Q: The target is a DUF4224 domain-containing protein from Xanthomonadaceae: MTTPERRQPPDPAQLRAGLTPEQRQAVETLEHFGWVLRFVRRPLFRDPIPVLFDRSGERYVVLQPDGSLDESQTLALRP

The starting binder is a nanobody, numbered sequentially along its chain: QVQLQESGGGLVQAGGSLRLSCAASGRIFSRATMGWYRQAPGKEREFVATINPGRITNYADSVKGRFTISRDNAKNTVYLQMNSLKPEDTAVYYCAAFLYLRVASSGRYVFLGDYWGQGTQVTVSS

The two are predicted to dock like this:
């Protein structure tokens, strides 16, 4: 029996499930430059929305389905 | 992580030529802007040349017409062809990779990180 406070980290493959090819390529590129894919928003009937954080965890970027940045979320939501 | 390894440096007479190579690890090389910078003893590191993923190049004024940057994405390698070398070209030459991604709404590019090689010495004797 495992304790209720132990949580497994997300499976990297499950976290990336359903990303567009362009998004997957952008995530891999960002990871090589030190960014970390933290979570993916999954609205119904729409492409996934991956969110990556820099090494400090203080800045983040949000990817569009074509692998470009979504400036409105990337810049406006970090203090 | 991106790893960059320069080669091709050495000693050459003024007026001579050298070709520097920089091999990059990882399959993301084609998406990076690649560049060469140099640093002479006691001086600040200075820009030499860049080539973006679309193969658009930019050069420092001091090397225009003498140096040519190129990239071979299949080999994950960037080159610097240096012709008509002068003693003032003597420096440690560094390869660098820069990540820029396009912002969908504006089309502007945002800088998201860099990596640097260890450098290769170029010495031009008079």
């Amino acid at each position: 029996m495992t304790t209720p406070e132990r949580r497994q980290p997300p499976d990297p493959a499950q976290l990336r499930a359903g990303l567009t090819p362009e998004q997957r390529q952008a995530v891999e590129t960002l990871e090589h430059f030190g960014w970390v894919l933290r979570f993916v928003r999954r609205p119904l009937f729409r492409d996934p929305i991956p969110v990556l954080f820099d090494r400090s965890g203080e800045r983040y970027v949000v990817l569009q389905p074509d692998g470009s940045l979504d400036e409105s979320q990337t810049l406006a939501l970090r203090p | 992580q991106v790893q960059l390894q320069e080669s091709g440096g050495g000693l050459v007479q003024a007026g001579g030529s050298l070709r520097l190579s920089c091999a990059a690890s990882g399959r993301i090389f084609s998406r990076a802007t690649m560049g060469w910078y140099r640093q002479a003893p006691g001086k600040e590191r200075e820009f030499v040349a860049t080539i973006n993923p679309g193969r658009i190049t930019n050069y420092a004024d001091s090397v225009k017409g003498r140096f040519t940057i190129s990239r071979d994405n299949a080999k994950n390698t960037v080159y610097l062809q240096m012709n008509s070398l002068k003693p003032e070209d003597t420096a440690v030459y560094y390869c660098a990779a820069f990540l820029y991604l396009r912002v969908a709404s504006s089309g502007r590019y945002v800088f998201l990180g860099d990596y640097w090689g260890q450098g290769t010495q170029v010495t031009v004797s008079s």

A: Every structure and outcome here reflects a computed view of the interface, not a lab measurement.

Q: The first variant combines F98S and L112M in the binder's CDR3. F98 grazes target F33, while L112 rests against target L30, W35 and L69, with a backbone hydrogen bond to W35. Would ordering this pair give me a better binder?

A: Yes, a better binder is predicted, and both mutations carry forward. M112 keeps the leucine's contacts and also reaches target V61, while S98 still only grazes F33. Flexible methionine may suit that hydrophobic patch, but this variant cannot separate the two mutations.

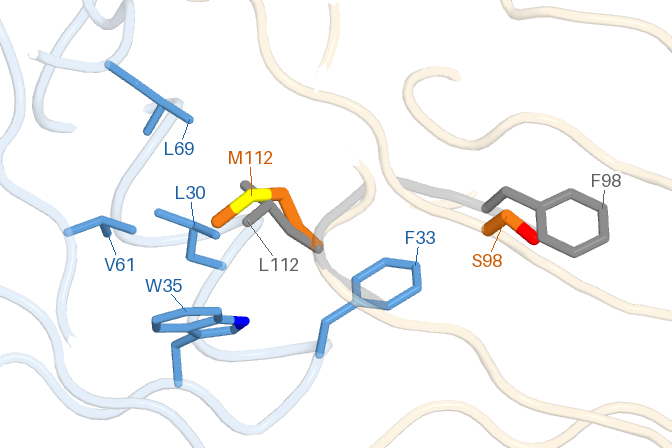
L112M and F98S near target L30, F33, W35, V61 and L69, with old side chains gray, new ones orange and target residues blue. In every panel, a dashed line is a polar contact in that particular model; some don't hold up in repeat predictions, and the text doesn't count them.

Q: L99 in CDR3 sits against T29, L30 and F33 on a target helix. Does L99V reduce affinity?

A: Yes, predicted affinity drops sharply. The variant has no reliable bound arrangement from which to read contacts. Valine is hydrophobic but shorter, so it probably cannot reach far enough to cover this face of the helix.

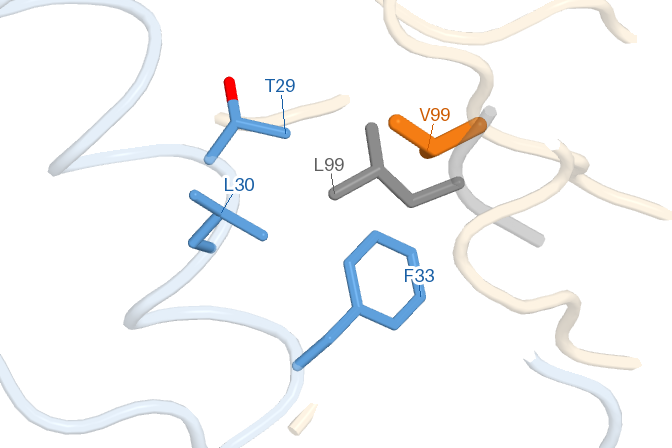
L99V with target T29, L30 and F33.

Q: Y115 in CDR3 leans on target F33 and hydrogen-bonds to target R55 and the H32 backbone. Does Y115W hold the target more firmly than the best design so far?

A: No, it is predicted to hold about as firmly, so tyrosine stays. Tryptophan keeps the H32 and F33 contacts but loses the R55 bond, while binder R108 gains a salt bridge to target E71. The loss and gain may offset each other.

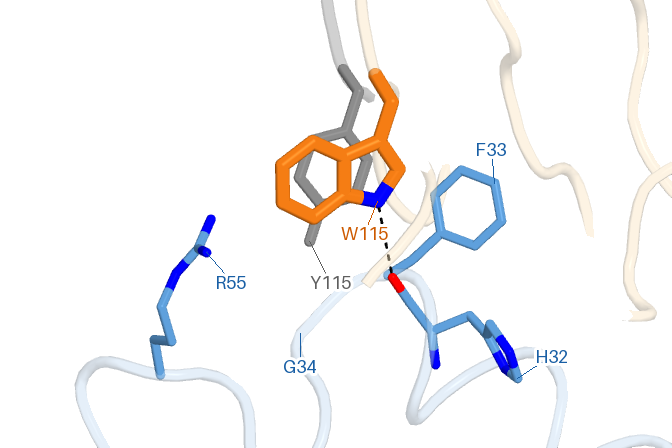
Y115W beside target H32, F33, G34 and R55.

Q: Back at binder L99, which contacts target T29, L30 and F33, tell me if L99Q compromises binding.

A: Yes, modelled binding is severely compromised, and no dependable complex emerges. Glutamine has the length valine lacks, but its polar amide probably fits poorly against leucine and phenylalanine. The position seems to need both reach and hydrophobicity.

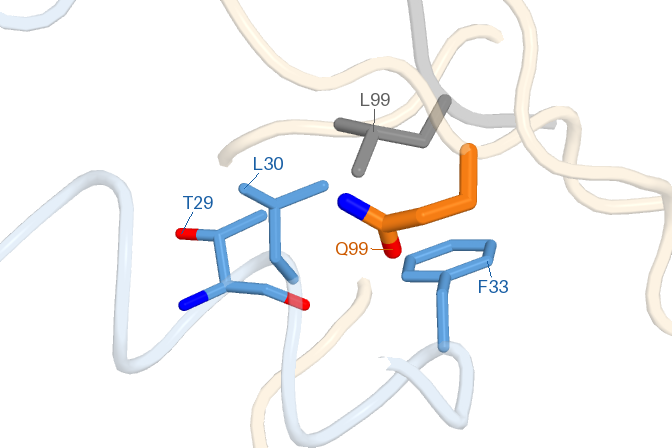
L99Q, laid onto the earlier design's pose, with target T29, L30 and F33.

Q: R102 in CDR3 forms a salt bridge with target D66 and a backbone-to-backbone hydrogen bond with target L69. Is R102G favourable for binding?

A: No, it is predicted to be highly unfavourable, leaving the binder's placement uncertain. Glycine removes the charge that pairs with D66. Its flexibility may also loosen the stretch of backbone that lines up with the target strand at L69.

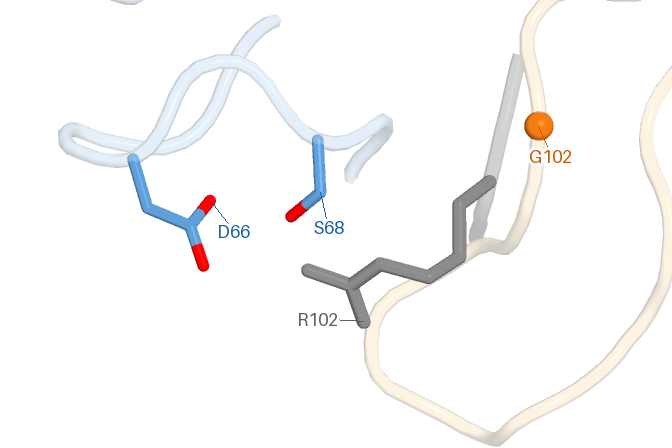
R102G near target D66 and S68.

Q: G54 in CDR2 makes no consistent contact with the target. Would G54S give me a better binder than I have now?

A: No, an equivalent binder is expected, and glycine stays. Serine makes no lasting contact either, so its hydroxyl probably has nothing on the target to engage.

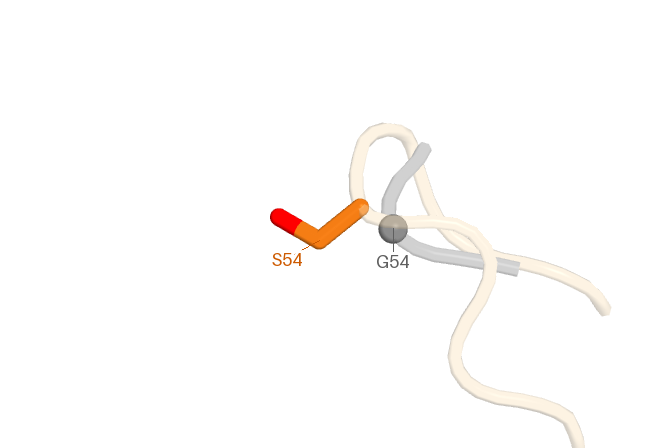
G54S, with no target residue close enough to draw.

Q: Binder M112 touches target L30, W35, V61 and L69, and its backbone bonds to W35. Does reverting it with M112L reduce affinity?

A: No, computed affinity seems steady, and methionine remains. Leucine keeps the L30 and W35 contacts, including the hydrogen bond, but lacks those with V61 and L69. This variant differs from the start only by F98S, which points to that mutation as the main source of the earlier gain, though the contacts don't explain why.

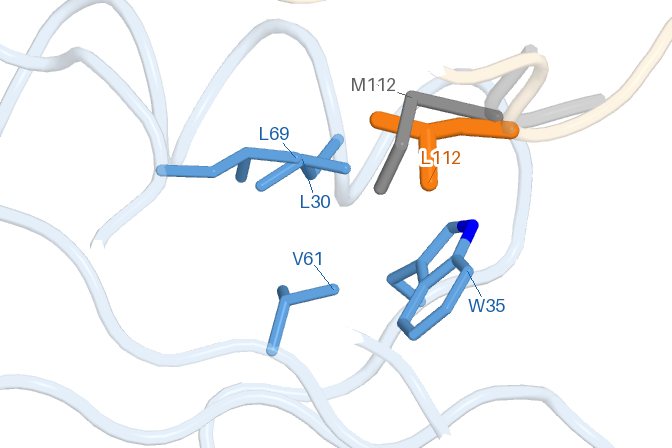
M112L among target L30, W35, V61 and L69.

Q: R31 in CDR1 lies against target Q25 and T29 and hydrogen-bonds to both, while D114 in CDR3 brushes target F33 and R55. Do R31N and D114E together leave the target more firmly bound?

A: No, just as firmly in the prediction, so neither is kept. N31 preserves the packing and both hydrogen bonds, and E114 brushes only F33. An amide can apparently stand in for arginine here, at least in this pairing.

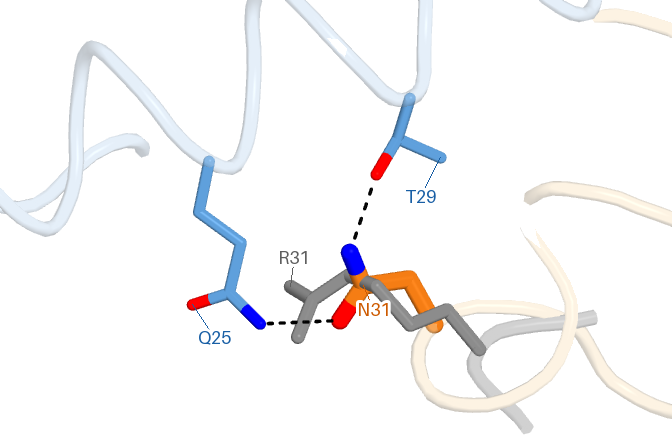
R31N with target Q25 and T29.

Q: R27 in CDR1 makes only glancing contact with target E28. Tell me if R27N compromises binding.

A: No, predicted binding is intact but no better, so arginine stays. N27 hydrogen-bonds to E28, and binder Y115 picks up contact with target H32. The new bond may add little because such polar groups can also bond to water.

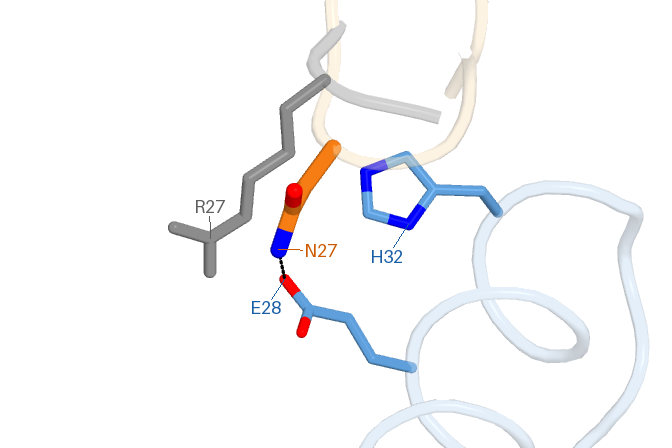
R27N beside target E28 and H32.

Q: Binder D114 only skims target F33 and R55. Is D114W a favourable change?

A: No, it is computed to be strongly unfavourable, with no convincing bound position. The aspartate's sparse contacts don't explain so large an effect. Since glutamate is tolerated alongside R31N, the bulky ring or the lost negative charge may disturb the shape of CDR3.

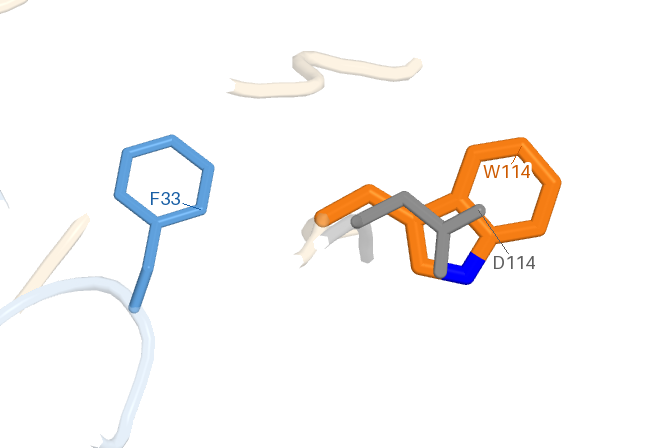
D114W near target F33.

Q: A32 in CDR1 just reaches target F33. Would ordering A32L give me a better binder?

A: Yes, the prediction is a better binder, and A32L joins the best design so far. Leucine settles against F33, probably filling space that alanine leaves open beside the ring. Binder Q1 also gains a backbone-to-backbone hydrogen bond with target H32, and binder R31 a salt bridge with target E28.

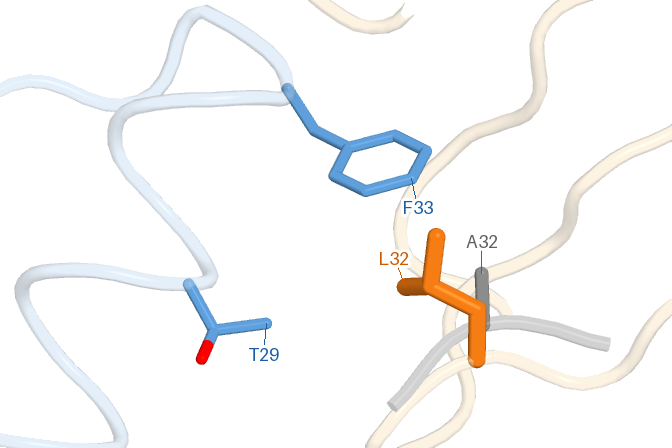
A32L with target T29 and F33.

Q: In CDR3, V103 rests on target L69 and E71, while Y115 lies against target H32 and F33 and bonds to R55 and the H32 backbone. Does combining V103F and Y115W reduce affinity?

A: Yes, expected affinity falls steeply, and the complex cannot be placed with confidence. Y115W alone is neutral in an earlier design, so suspicion falls on V103F, whose ring may crowd the target around L69. Without a variant carrying only V103F, that remains an inference.

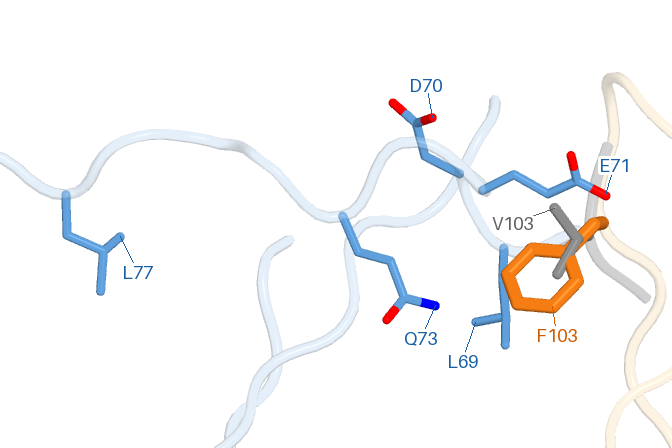
V103F near target L69, D70, E71, Q73 and L77.

Q: Binder L99 still meets target T29, L30 and F33. Does L99F leave the target bound more firmly than the best design so far does?

A: Yes, more firmly as modelled, and L99F carries forward. Phenylalanine touches the same residues, while binder I28 loses its contact with F33. The larger nonpolar side chain probably covers the helix more fully, consistent with the poor showing of short valine and polar glutamine.

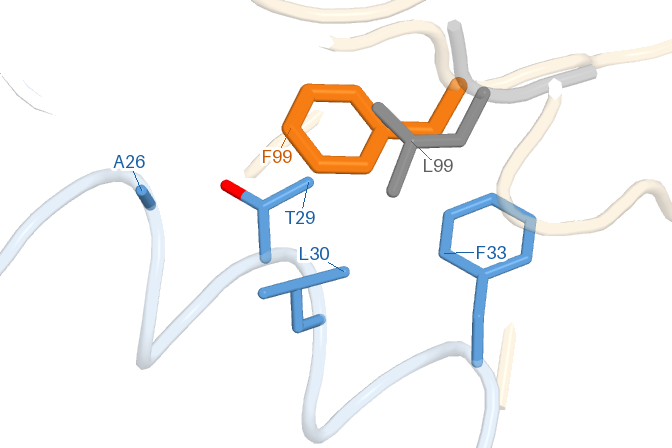
L99F against target A26, T29, L30 and F33.

Q: Binder S98 has only marginal contact with target F33. Tell me if S98T compromises binding.

A: No, computed binding is essentially unchanged, and serine stays. Threonine has no persistent target contact, suggesting that either small polar residue serves and that touching F33 from here matters little.

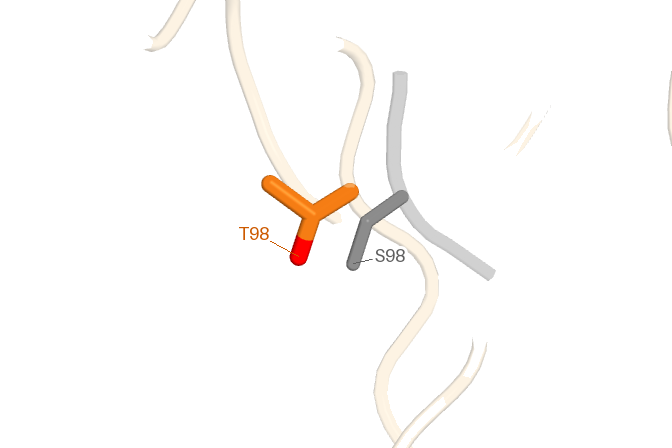
S98T, with no target residue near enough to show.

Q: S105 in CDR3 hydrogen-bonds to target E71. Is S105E favourable for binding?

A: It is predicted to be neutral, so it is not adopted. Glutamate gives up the hydrogen bond and puts a negative charge near target D70 and E71. Those contacts look unfavourable and don't explain the tolerance, though water may screen the repulsion.

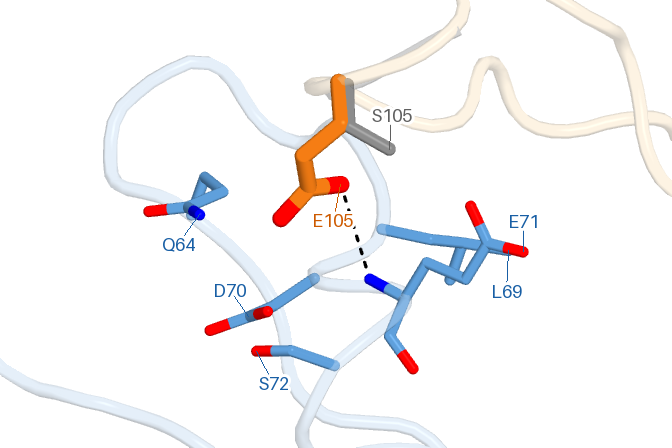
S105E near target Q64, L69, D70, E71 and S72.

Q: I28 in CDR1 nestles against target E28, T29 and H32. Would I28R give me a better binder?

A: No, a far worse binder is predicted. Arginine leaves those residues and touches target Q25 instead. Binder Q1 loses its bond to H32, and binder R31 loses its E28 salt bridge and T29 hydrogen bond while gaining a bond to Q25. A long, charged side chain probably cannot fit where isoleucine does, unsettling its neighbours.

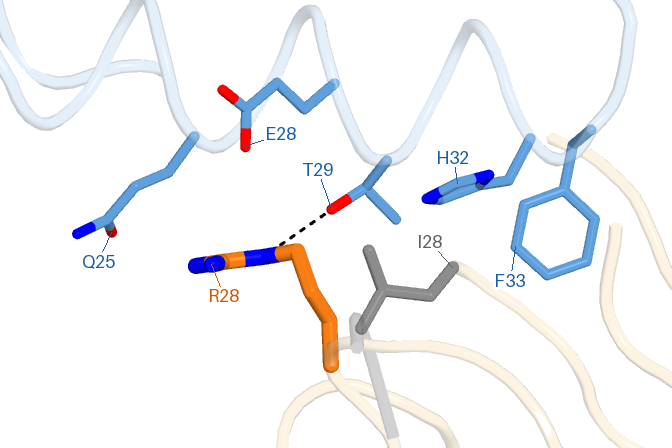
I28R with target Q25, E28, T29, H32 and F33.

Q: Binder R31 lies against target Q25 and T29, hydrogen-bonds to T29 and the Q25 backbone, and forms a salt bridge with E28. Binder F99 covers target T29, L30 and F33. Do R31L and F99L together reduce affinity?

A: Yes, predicted affinity decreases greatly. Both leucines keep their packing partners, but position 31 loses its polar bonds. Binder Y115 also loses its bond to target R55, while binder V2 and I28 gain contact with F33. Undoing L99F probably costs something and the missing bonds may add to it, but the two shares are not separated.

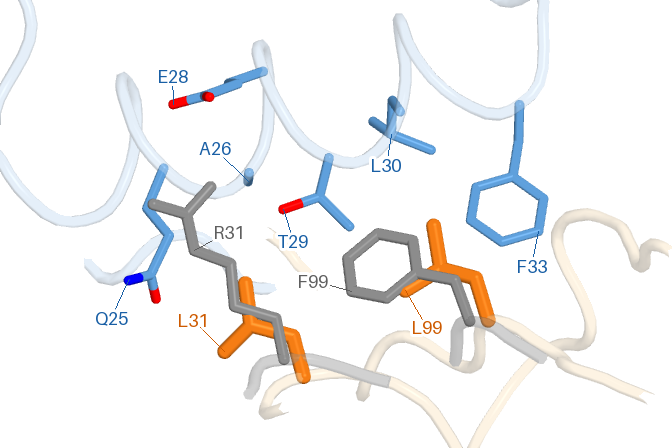
F99L and R31L along target Q25, A26, E28, T29, L30 and F33.

Q: Which design is best overall?

A: The one carrying A32L, F98S, L99F and L112M. Its interface is confidently modelled, and it is predicted to bind far better than the start: QVQLQESGGGLVQAGGSLRLSCAASGRIFSRLTMGWYRQAPGKEREFVATINPGRITNYADSVKGRFTISRDNAKNTVYLQMNSLKPEDTAVYYCAASFYLRVASSGRYVFMGDYWGQGTQVTVSS

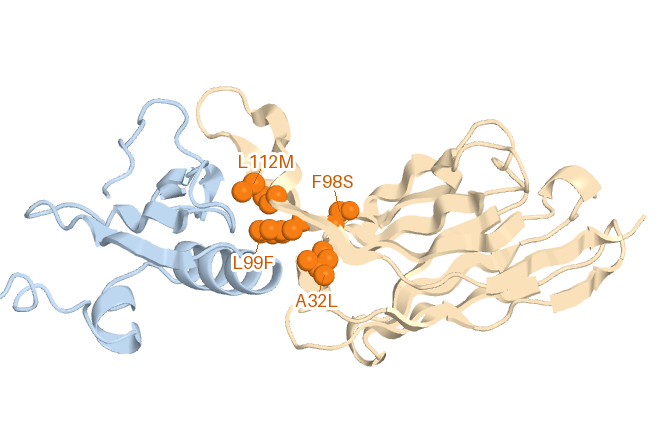
The whole final complex, with the target pale blue, the binder pale orange and side chains that differ from the start as orange spheres.

Q: What does this target want from a binder?

A: The predictions favour hydrophobic cover for the target helix around T29, L30, H32 and F33. On the binder, that means phenylalanine at 99, leucine at 32 and isoleucine at 28, with tyrosine or tryptophan at 115. Methionine or leucine at 112 extends the cover to target W35. Binder position 31 appears to suit a side chain that can hydrogen-bond to target Q25 and T29, with arginine also reaching E28.

Along the target strand at L69, they favour keeping the backbone hydrogen bonds from binder R102 and A104, the salt bridge from R102 to target D66, and the nonpolar contacts of binder L101, V103 and V110. A small polar residue suits binder position 98, while 27, 54 and 105 tolerate the mutations tried.

They argue against a short or polar residue at binder position 99, glycine at 102, arginine at 28 and tryptophan at 114, even though 114 hardly meets the target. Phenylalanine at 103 and leucine at 31 also look risky, although each appears only in a double mutation.